Nanobody design against a Frankiaceae alkylmercury lyase

The target is an alkylmercury lyase from Frankiaceae, or possibly one domain of it. The binder is a nanobody, numbered sequentially along its chain and not by an antibody scheme.

Target sequence: MRLTILHVPGCPHVTTLQERLGRLVGAGDVVTVRVVDSEDLAAEVGMSGSPTLLVDGVDPFAGPGRSASLSCRLYRDETGRLVGIPSPAQLRAALDLPAGPQRPPAVGDQDPA

Starting nanobody: QVQLQESGGGLEQPGGSLRLSCATSGVTGIINNIGWYRQAPGKQRELVATFLPGGARIYADFVEGRFTISRDNAKNTVYLQMNGLRPEDTAVYYCHAKIYYPRLGRSYDYWGQGTQVTVSS

A model of the two together, with the target as the first chain:
């Protein structure tokens, strides 16, 4: 997959979004992080508030009324609350990955010993 | 303890190439991220490229395919191959690692001393 994170300068959510994606993506995936600091650029690249995630060029959280914006983007989580970043479950679904609770990754051991 | 030692910086012409190396030692935790940041005078430190925990590569968009991050786990070394250098790439380049310690339930960020890259205008 090719993922793109679009964000405004100083967006406080980018690090957390990267960490959540890092648990879902693997060596065959490439992530590009792009700073968007003008309305014209936001319209050109499809940033609908900061942060926006594109999966193979498509915003998986796009909905009716979506427009380019430099403002903070709000996502609705599983409980209906507005949050600044999609939940891990929402990201897993957006990447077309298996849902639900999971055991530790297939590598088998998370202990540093 | 954890040490990150950069090398490979220097002076280059526009369009030129450099290869940065970061040798790691003293790591007893799990490396979640390892890669490169840069800081130009008067600017904040910014991501250039890093590995994510699953092995995915992350790049800043200004890289535009010109830089490639790679690693050699047998040598505990991470590389940044920098091609097509531009004057705006002039900065101190820092190796960065985020290391998770399961027994502490915490991650810590580690930084190298930095290596200067200068691209003449």
């Amino acid at each position: 997959m090719r993922l793109t994170i679009l964000h405004v300068p100083g967006c406080p959510h980018v690090t957390t979004l990267q960490e959540r994606l890092g648990r879902l993506v693997g060596a065959g995936d490439v992530v590009t992080v792009r700073v968007v600091d003008s309305e014209d650029l936001a319209a050109e690249v499809g940033m609908s508030g900061s942060p926006t995630l594109l999966v193979d060029g498509v915003d998986p959280f796009a909905g009716p009324g979506r427009s380019a914006s430099l403002s903070c983007r709000l996502y609705r989580d599983e409980t209906g609350r507005l949050v600044g970043i999609p939940s891990p479950a929402q990201l897993r679904a957006a990447l077309d990955l298996p849902a639900g609770p999971q055991r530790p990754p297939a590598v088998g051991d998370q202990d540093p010993a | 303890q954890v040490q990150l030692q950069e090398s490979g910086g220097g002076l280059e012409q526009p369009g030129g190439s450099l290869r940065l190396s970061c040798a790691t030692s003293g790591v007893t935790g799990i490396i979640n991220n390892i890669g490169w940041y840069r800081q130009a005078p008067g600017k904040q430190r910014e991501l250039v490229a890093t590995f994510l925990p699953g092995g995915a590569r992350i790049y800043a968009d200004f890289v535009e395919g010109r830089f490639t991050i790679s690693r050699d786990n047998a040598k505990n070394t991470v590389y940044l191959q920098m091609n097509g250098l531009r004057p705006e790439d002039t900065a101190v380049y820092y190796c960065h690692a985020k290391i998770y310690y399961p027994r502490l339930g915490r991650s810590y960020d580690y930084w190298g001393q930095g290596t200067q890259v200068t691209v003449s205008s």

The site comprises a target helix carrying Gln18 and Gly22, a loop from Val25 to Ala27, and a strand from Asp29 to Arg34. The nanobody's CDR2 lies across all three and pairs backbone to backbone with the strand, while its framework residue Asp61 forms a salt bridge with target Arg34. All structures and binding effects here are computed predictions, and none is measured. Each step modifies the running best, initially the starting nanobody, and is compared with it.

Step 1 is P53L+R57A+I58L, all in CDR2. Binder Pro53 rests on target Gly22, Arg57 makes backbone hydrogen bonds with Asp29 and Val31, and Ile58 packs against Gln18 and Val31. It seems from the prediction that this set is highly favorable to binding, and it becomes the running best. Leu53 meets Arg23, Ala57 keeps both backbone bonds, and Leu58 adds Val33 to its contacts, although binder Ala56 loses a backbone bond to Gly26. Fuller hydrophobic cover of the strand may help, but no single replacement can take the credit.

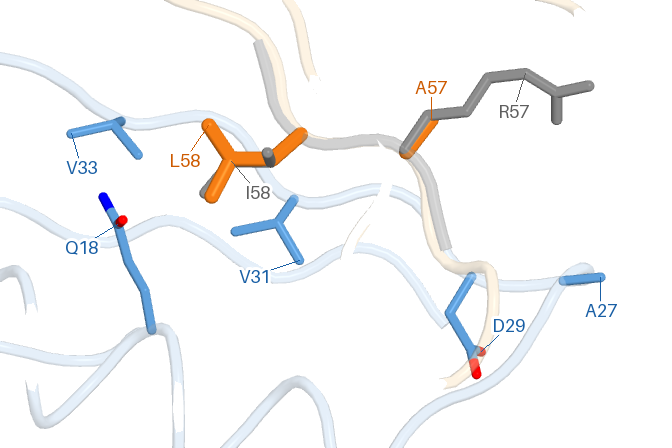
I58L and R57A near target Gln18, Asp29, Val31 and Val33, with old side chains gray, new ones orange and target residues blue. Only one of the repeated predictions is pictured each time, with dashes for its possible hydrogen bonds; some don't hold up in repeat predictions, and the text doesn't count them.

Step 2 is L58N, at the leucine that touches target Gln18, Val31 and Val33. If the binder takes on L58N, its predicted engagement with the target is severely impaired. No reliable binding pose emerges. Asparagine is close to leucine in size, so the likely problem is a polar amide facing two valines that cannot hydrogen bond with it through their side chains.

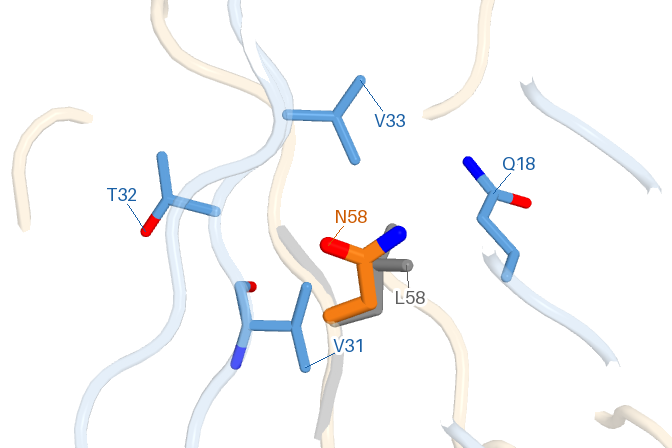
L58N overlaid on the earlier pose, near target Gln18, Val31 and Val33.

Step 3 is G55T+Y59H. Binder Gly55 only grazes target Gly26 and Ala27, while Tyr59 lies on Val30 and makes backbone bonds with Val31 and Val33. With this pair in place, the binder is predicted to underperform the running best by a wide margin. Its placement on the target is uncertain. Branched threonine may strain the CDR2 turn, or the smaller, more polar histidine may cover Val30 poorly.

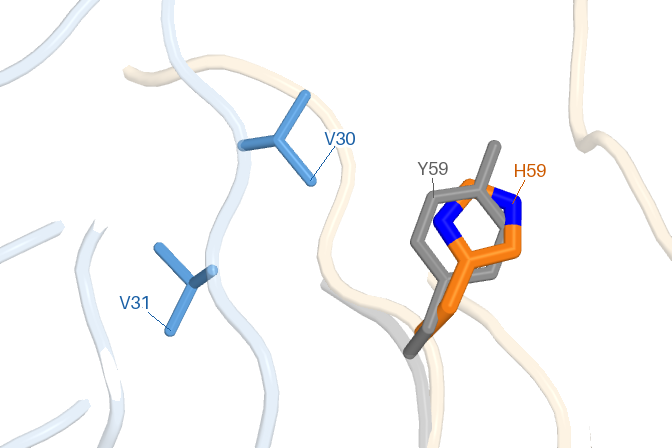
Y59H overlaid on the earlier pose, near target Val30 and Val31.

Step 4, L58D, returns to the leucine over target Gln18, Val31 and Val33. If this replacement were made, predicted binding would be badly compromised. The model finds no dependable complex. Burying a carboxylate against valines means stripping away its water with little in return, which probably adds to the difficulty seen with asparagine.

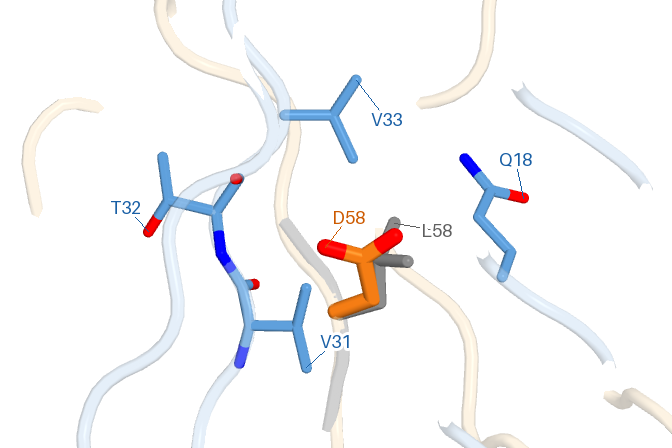
L58D overlaid on the earlier pose, near target Gln18, Val31 and Val33.

Step 5 is N33F in CDR1, where binder Asn33 has no consistent contact with the target. N33F makes predicted binding stronger and joins the running best. The new ring lies against Thr15, Gln18 and Glu19 of the target helix, while binder Ala57 loses its backbone bond to Asp29. These helix residues are polar, but their side chains have carbon portions that a ring can cover, so the gain probably comes from added packing surface.

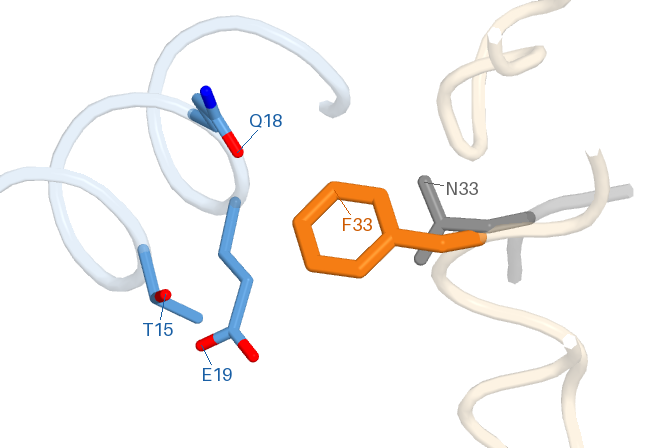
N33F beside target Thr15, Gln18 and Glu19.

Step 6 is F33R+L52V+L53V. Binder Phe33 covers target Thr15, Gln18 and Glu19, Leu52 sits on Gly22, and Leu53 now only brushes Gly22 and Arg23. The set appears strongly unfavorable to predicted binding. No convincing pose remains. Arginine could in principle pair with Glu19, but losing the ring while shortening both leucines plausibly removes too much packing from the helix.

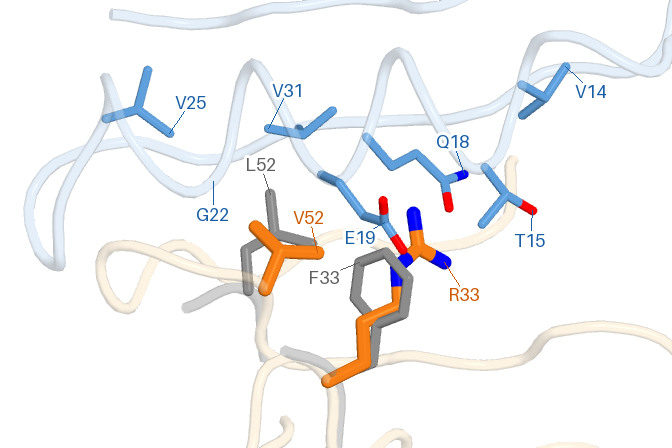
F33R and L52V overlaid on the earlier pose, near target Thr15, Gln18, Glu19 and Gly22.

Step 7 is A56K+Y59T. Binder Ala56 nestles against target Val25, Gly26 and Asp29, and Tyr59 packs on Val30 while pairing with the strand. If the binder takes on both, its engagement is expected to fall sharply. The model cannot place it with confidence. Lysine may be too long for the space alanine occupies, despite the nearby Asp29, and threonine offers Val30 much less surface than a ring.

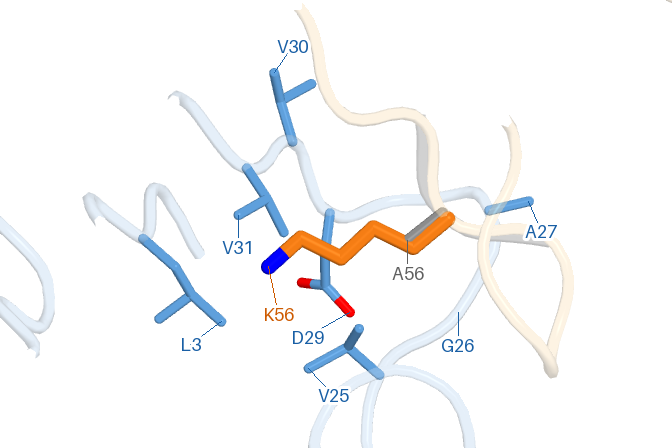
A56K overlaid on the earlier pose, near target Val25, Gly26 and Asp29.

Step 8 is L58Y, again at the leucine touching target Gln18, Val31 and Val33. With L58Y in place, the binder falls far short of the running best in the prediction. It adopts a different pose, in which the tyrosine meets the target's own Val58. The ring is probably too bulky for the original space between helix and strand.

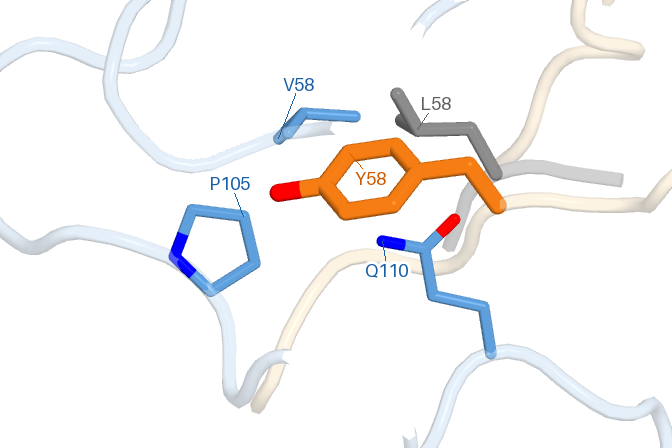
L58Y near target Val58, Pro105 and Gln110, with the old binder overlaid on the new pose.

Step 9 is G54S in CDR2, where binder Gly54 at this stage makes a backbone bond with target Gly22. If G54S were made, modelled binding would be heavily compromised. Serine keeps that bond, packs against Val25 and hydrogen bonds to its backbone, and binder Lys98 reaches Thr15. However, binder Ala56 loses its packing on Val25, Gly26 and Asp29. The serine's new grip may shift the turn and cost more than it adds.

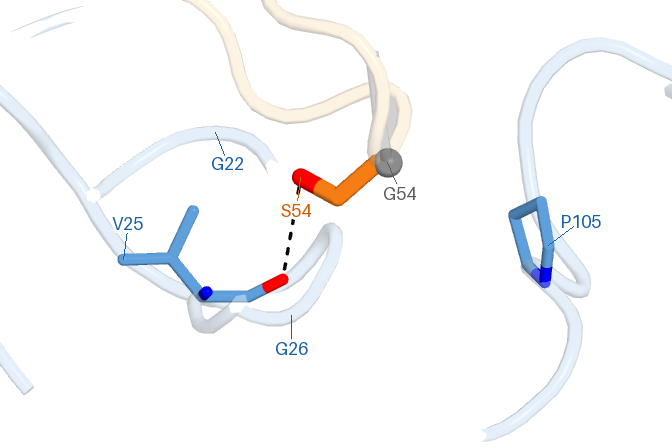
G54S near target Gly22, Val25 and Gly26, with the old binder overlaid on the new pose.

Step 10 is L58T, a shorter, branched residue for the leucine on target Gln18, Val31 and Val33. L58T makes predicted binding much weaker. Threonine touches only Val31. Reduced reach may contribute, but the results with asparagine and aspartate suggest that bringing a hydroxyl to this hydrophobic patch is an important part of the cost.

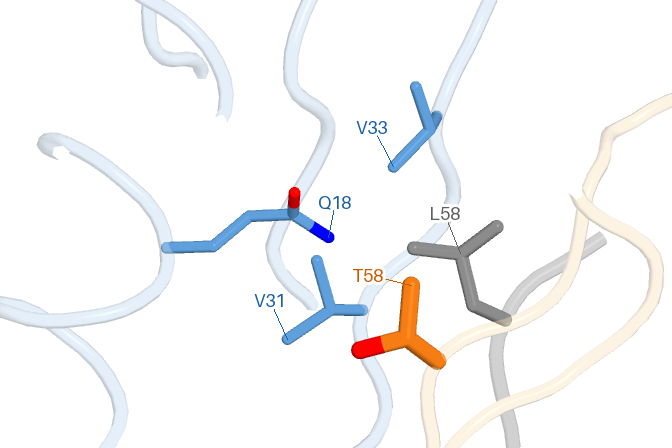
L58T near target Gln18, Val31 and Val33.

Step 11 is F33L+L53V. Binder Phe33 spans target Thr15, Gln18 and Glu19, and Leu53 lightly touches Gly22 and Arg23. In the model, this pair seems very unfavorable to binding. Leu33 keeps Thr15 and Gln18 but misses Glu19, and Val53 packs on Gly22 and Arg23. Binder Asn32 gains a hydrogen bond to Glu19 and binder Leu47 meets Val33, yet Ala56 again loses its hold on Val25, Gly26 and Asp29. As with G54S, the new contacts may come at the price of unseating CDR2.

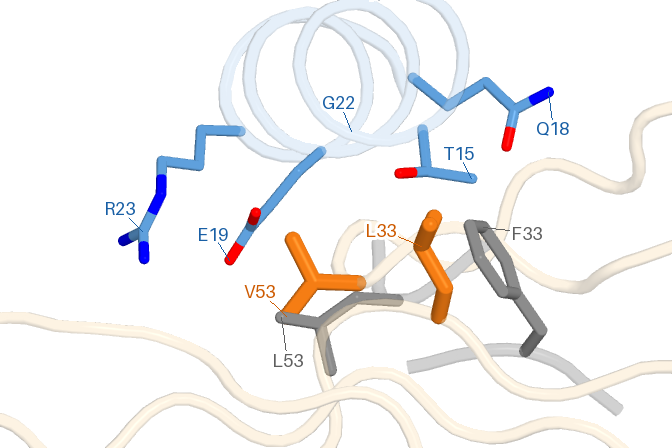
F33L and L53V near target Thr15, Gln18, Glu19, Gly22 and Arg23.

Step 12 is G54Q+L58V. Binder Gly54 has its backbone bond to target Gly22, and Leu58 touches Gln18, Val31 and Val33. If the binder takes on this pair, its predicted engagement is enhanced, and the variant becomes the running best. Gln54 keeps the Gly22 bond, packs along Arg23 and hydrogen bonds to its backbone, and binder Ala57 regains its bond to Asp29. Val58 of the binder touches only Val31, as threonine did, but is entirely nonpolar. Glutamine's hold on the end of the helix is a plausible source of the gain, though neither replacement is tested alone.

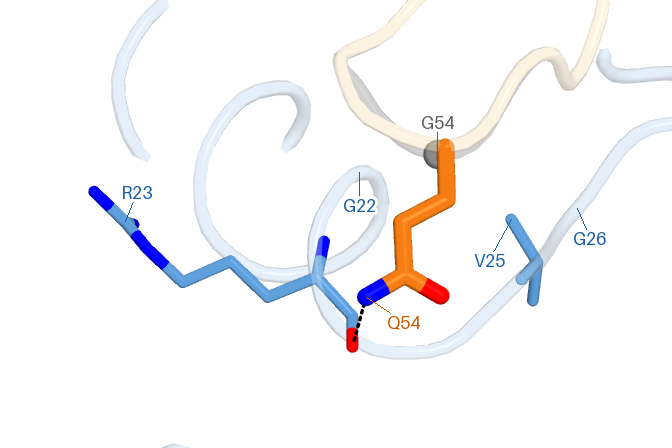
G54Q beside target Gly22, Arg23, Val25 and Gly26.

Step 13 is F33P+L53N+A57G. Binder Phe33 rests on the target helix, Leu53 skims Gly22 and Arg23, and Ala57 makes backbone bonds with Asp29 and Val31. With these in place, the binder is expected to underperform the running best greatly. It has no well-defined pose. Proline removes the aromatic surface and restricts the backbone, while glycine may loosen the segment that pairs with the strand. The share of each replacement is unknown.

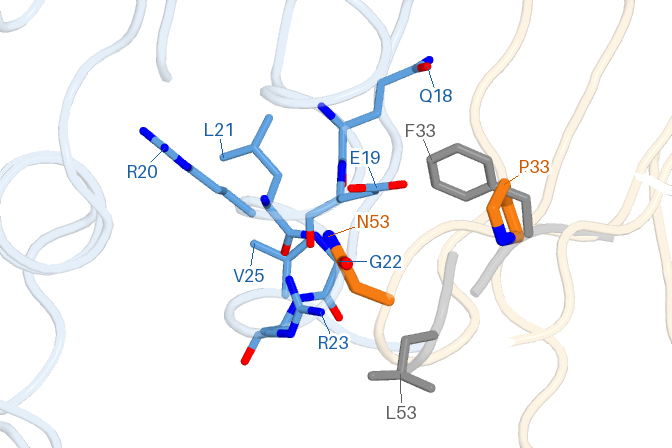
F33P and L53N overlaid on the earlier pose, near target Gln18, Glu19, Gly22 and Arg23.

Step 14 is L52I+Q54E+G55N. Binder Leu52 sits on target Gly22, Gln54 holds Gly22 and Arg23, and Gly55 lies at the edge of Gly26 and Ala27. If these were made, computed binding would suffer severely. No trustworthy complex is found. Glutamate cannot donate a side-chain hydrogen bond to a backbone carbonyl as glutamine can, which may matter more than any attraction to Arg23. The other two replacements could also distort the turn.

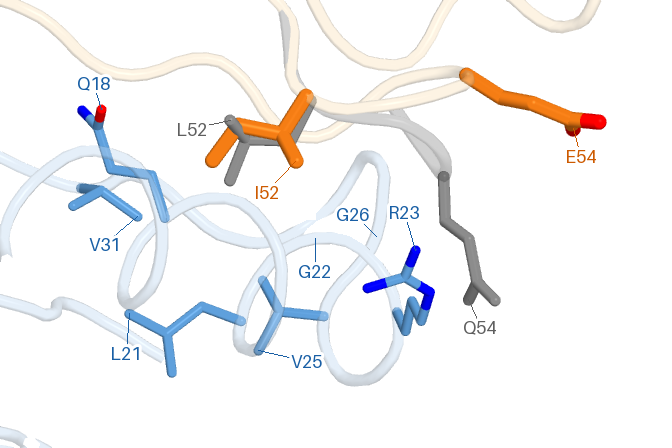
L52I and Q54E overlaid on the earlier pose, near target Gly22, Arg23 and Val25.

Step 15 is F33N+Q54G, restoring the starting residues where binder Phe33 covers target Thr15, Gln18 and Glu19 and Gln54 engages Gly22 and Arg23. The pair makes predicted binding far weaker. Asn33 hardly reaches Gln18 and Glu19, and Gly54 keeps only the backbone bond to Gly22. This supports the idea that the two larger side chains, taken together, anchor the nanobody on the helix.

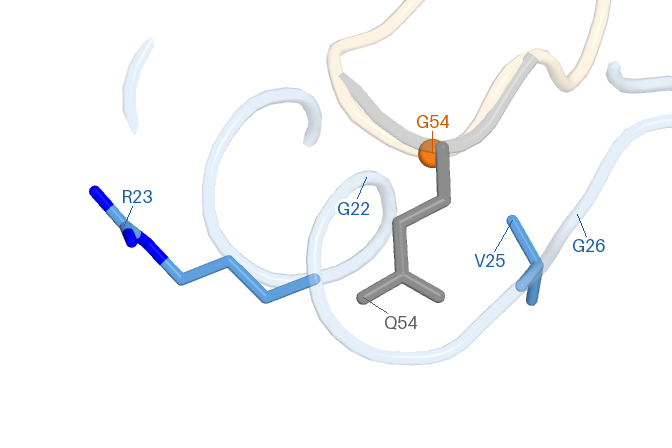
Q54G near target Gly22, Arg23, Val25 and Gly26.

Step 16 is Q54E+A56H+V58M. Binder Gln54 engages target Gly22 and Arg23, Ala56 fits against Val25, Gly26 and Asp29, and Val58 touches Val31. According to the prediction, this set is deeply unfavorable to binding. The pose is unresolved. Glutamate again removes the amide donor and histidine may crowd the target loop, so little can be concluded about methionine itself.

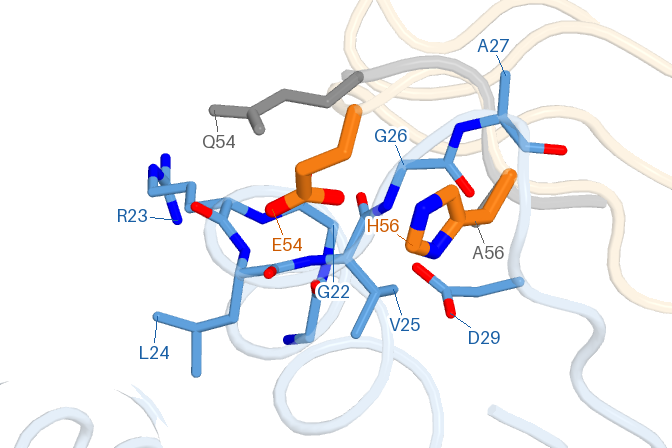
Q54E and A56H overlaid on the earlier pose, near target Gly22, Arg23, Val25, Gly26 and Asp29.

Step 17 is F33Y+A56W. Binder Phe33 lies on target Thr15, Gln18 and Glu19, and Ala56 on Val25, Gly26 and Asp29. If the binder takes on both, its modelled engagement is greatly impaired. No reliable placement results. Tryptophan in a space suited to a methyl group is the likelier cause, though the added hydroxyl at position 33 cannot be ruled out.

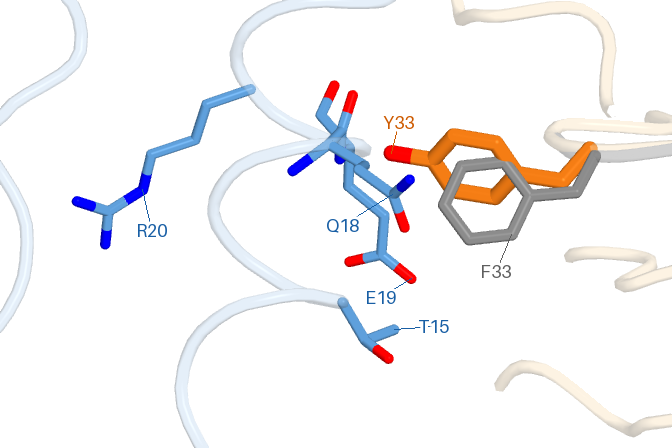
F33Y overlaid on the earlier pose, near target Thr15, Gln18 and Glu19.

Step 18 is Y59F, at the binder tyrosine that packs on target Val30 and makes backbone bonds with Val31 and Val33. With Y59F in place, the binder roughly matches the running best in predicted binding, and Tyr59 is retained. Phenylalanine makes the same contacts, suggesting that the ring and backbone do the work and the hydroxyl adds little.

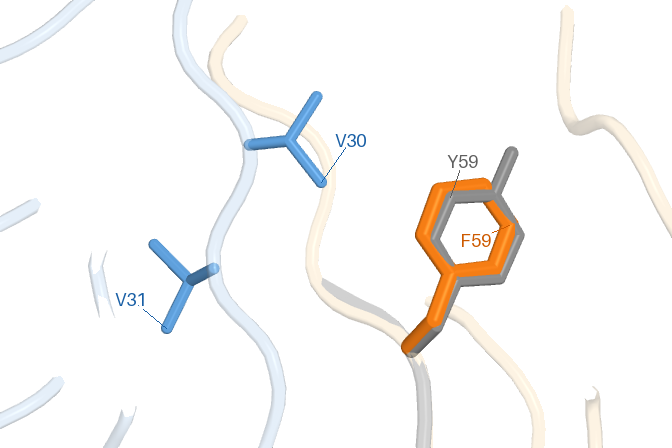
Y59F beside target Val30 and Val31.

The best design overall is the one from step 12. It differs from the start by N33F+P53L+G54Q+R57A+I58V, is predicted to bind far better, and has a confidently modelled interface.

Final nanobody: QVQLQESGGGLEQPGGSLRLSCATSGVTGIINFIGWYRQAPGKQRELVATFLLQGAAVYADFVEGRFTISRDNAKNTVYLQMNGLRPEDTAVYYCHAKIYYPRLGRSYDYWGQGTQVTVSS

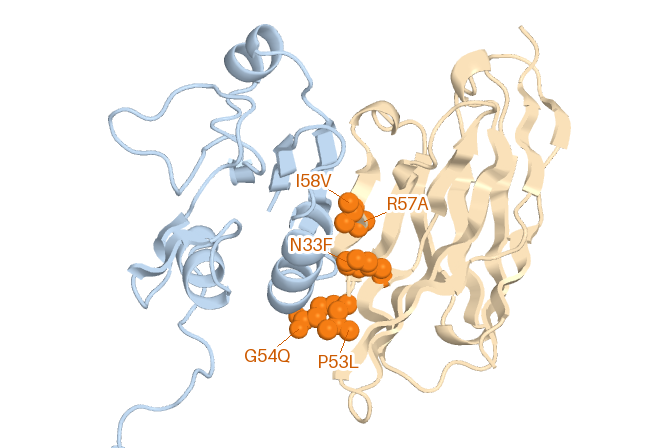
The whole final complex, with the target pale blue, the binder pale orange and side chains that differ from the start as orange spheres.

The predictions favor a binder that pairs with the target strand and also packs against the neighboring helix. On the strand, the backbones of binder Ala57, Tyr59 and Asp61 bond to target Asp29, Val31 and Val33, and Asp61 keeps its salt bridge with Arg34. Position 58 suits a moderately sized aliphatic residue, leucine or valine, over Val31, and position 59 suits tyrosine or phenylalanine over Val30. On the helix, the favored residues are phenylalanine at 33 across Thr15, Gln18 and Glu19, and glutamine at 54 against Gly22 and Arg23. Binder Leu52 on Gly22 and Lys98 of CDR3 on Thr15 complete that side, and the small Ala56 fits against the target loop.

The clearest things to avoid in these predictions are polar, charged or bulky aromatic residues at 58 and serine at 54. Large residues at 56, glutamate at 54, and replacements of Leu52, Gly55 or Phe33 also look unpromising, although they appear only in combinations. A new contact is not favored for its own sake, since variants that gain some while Ala56 loses its packing are predicted to bind much more weakly.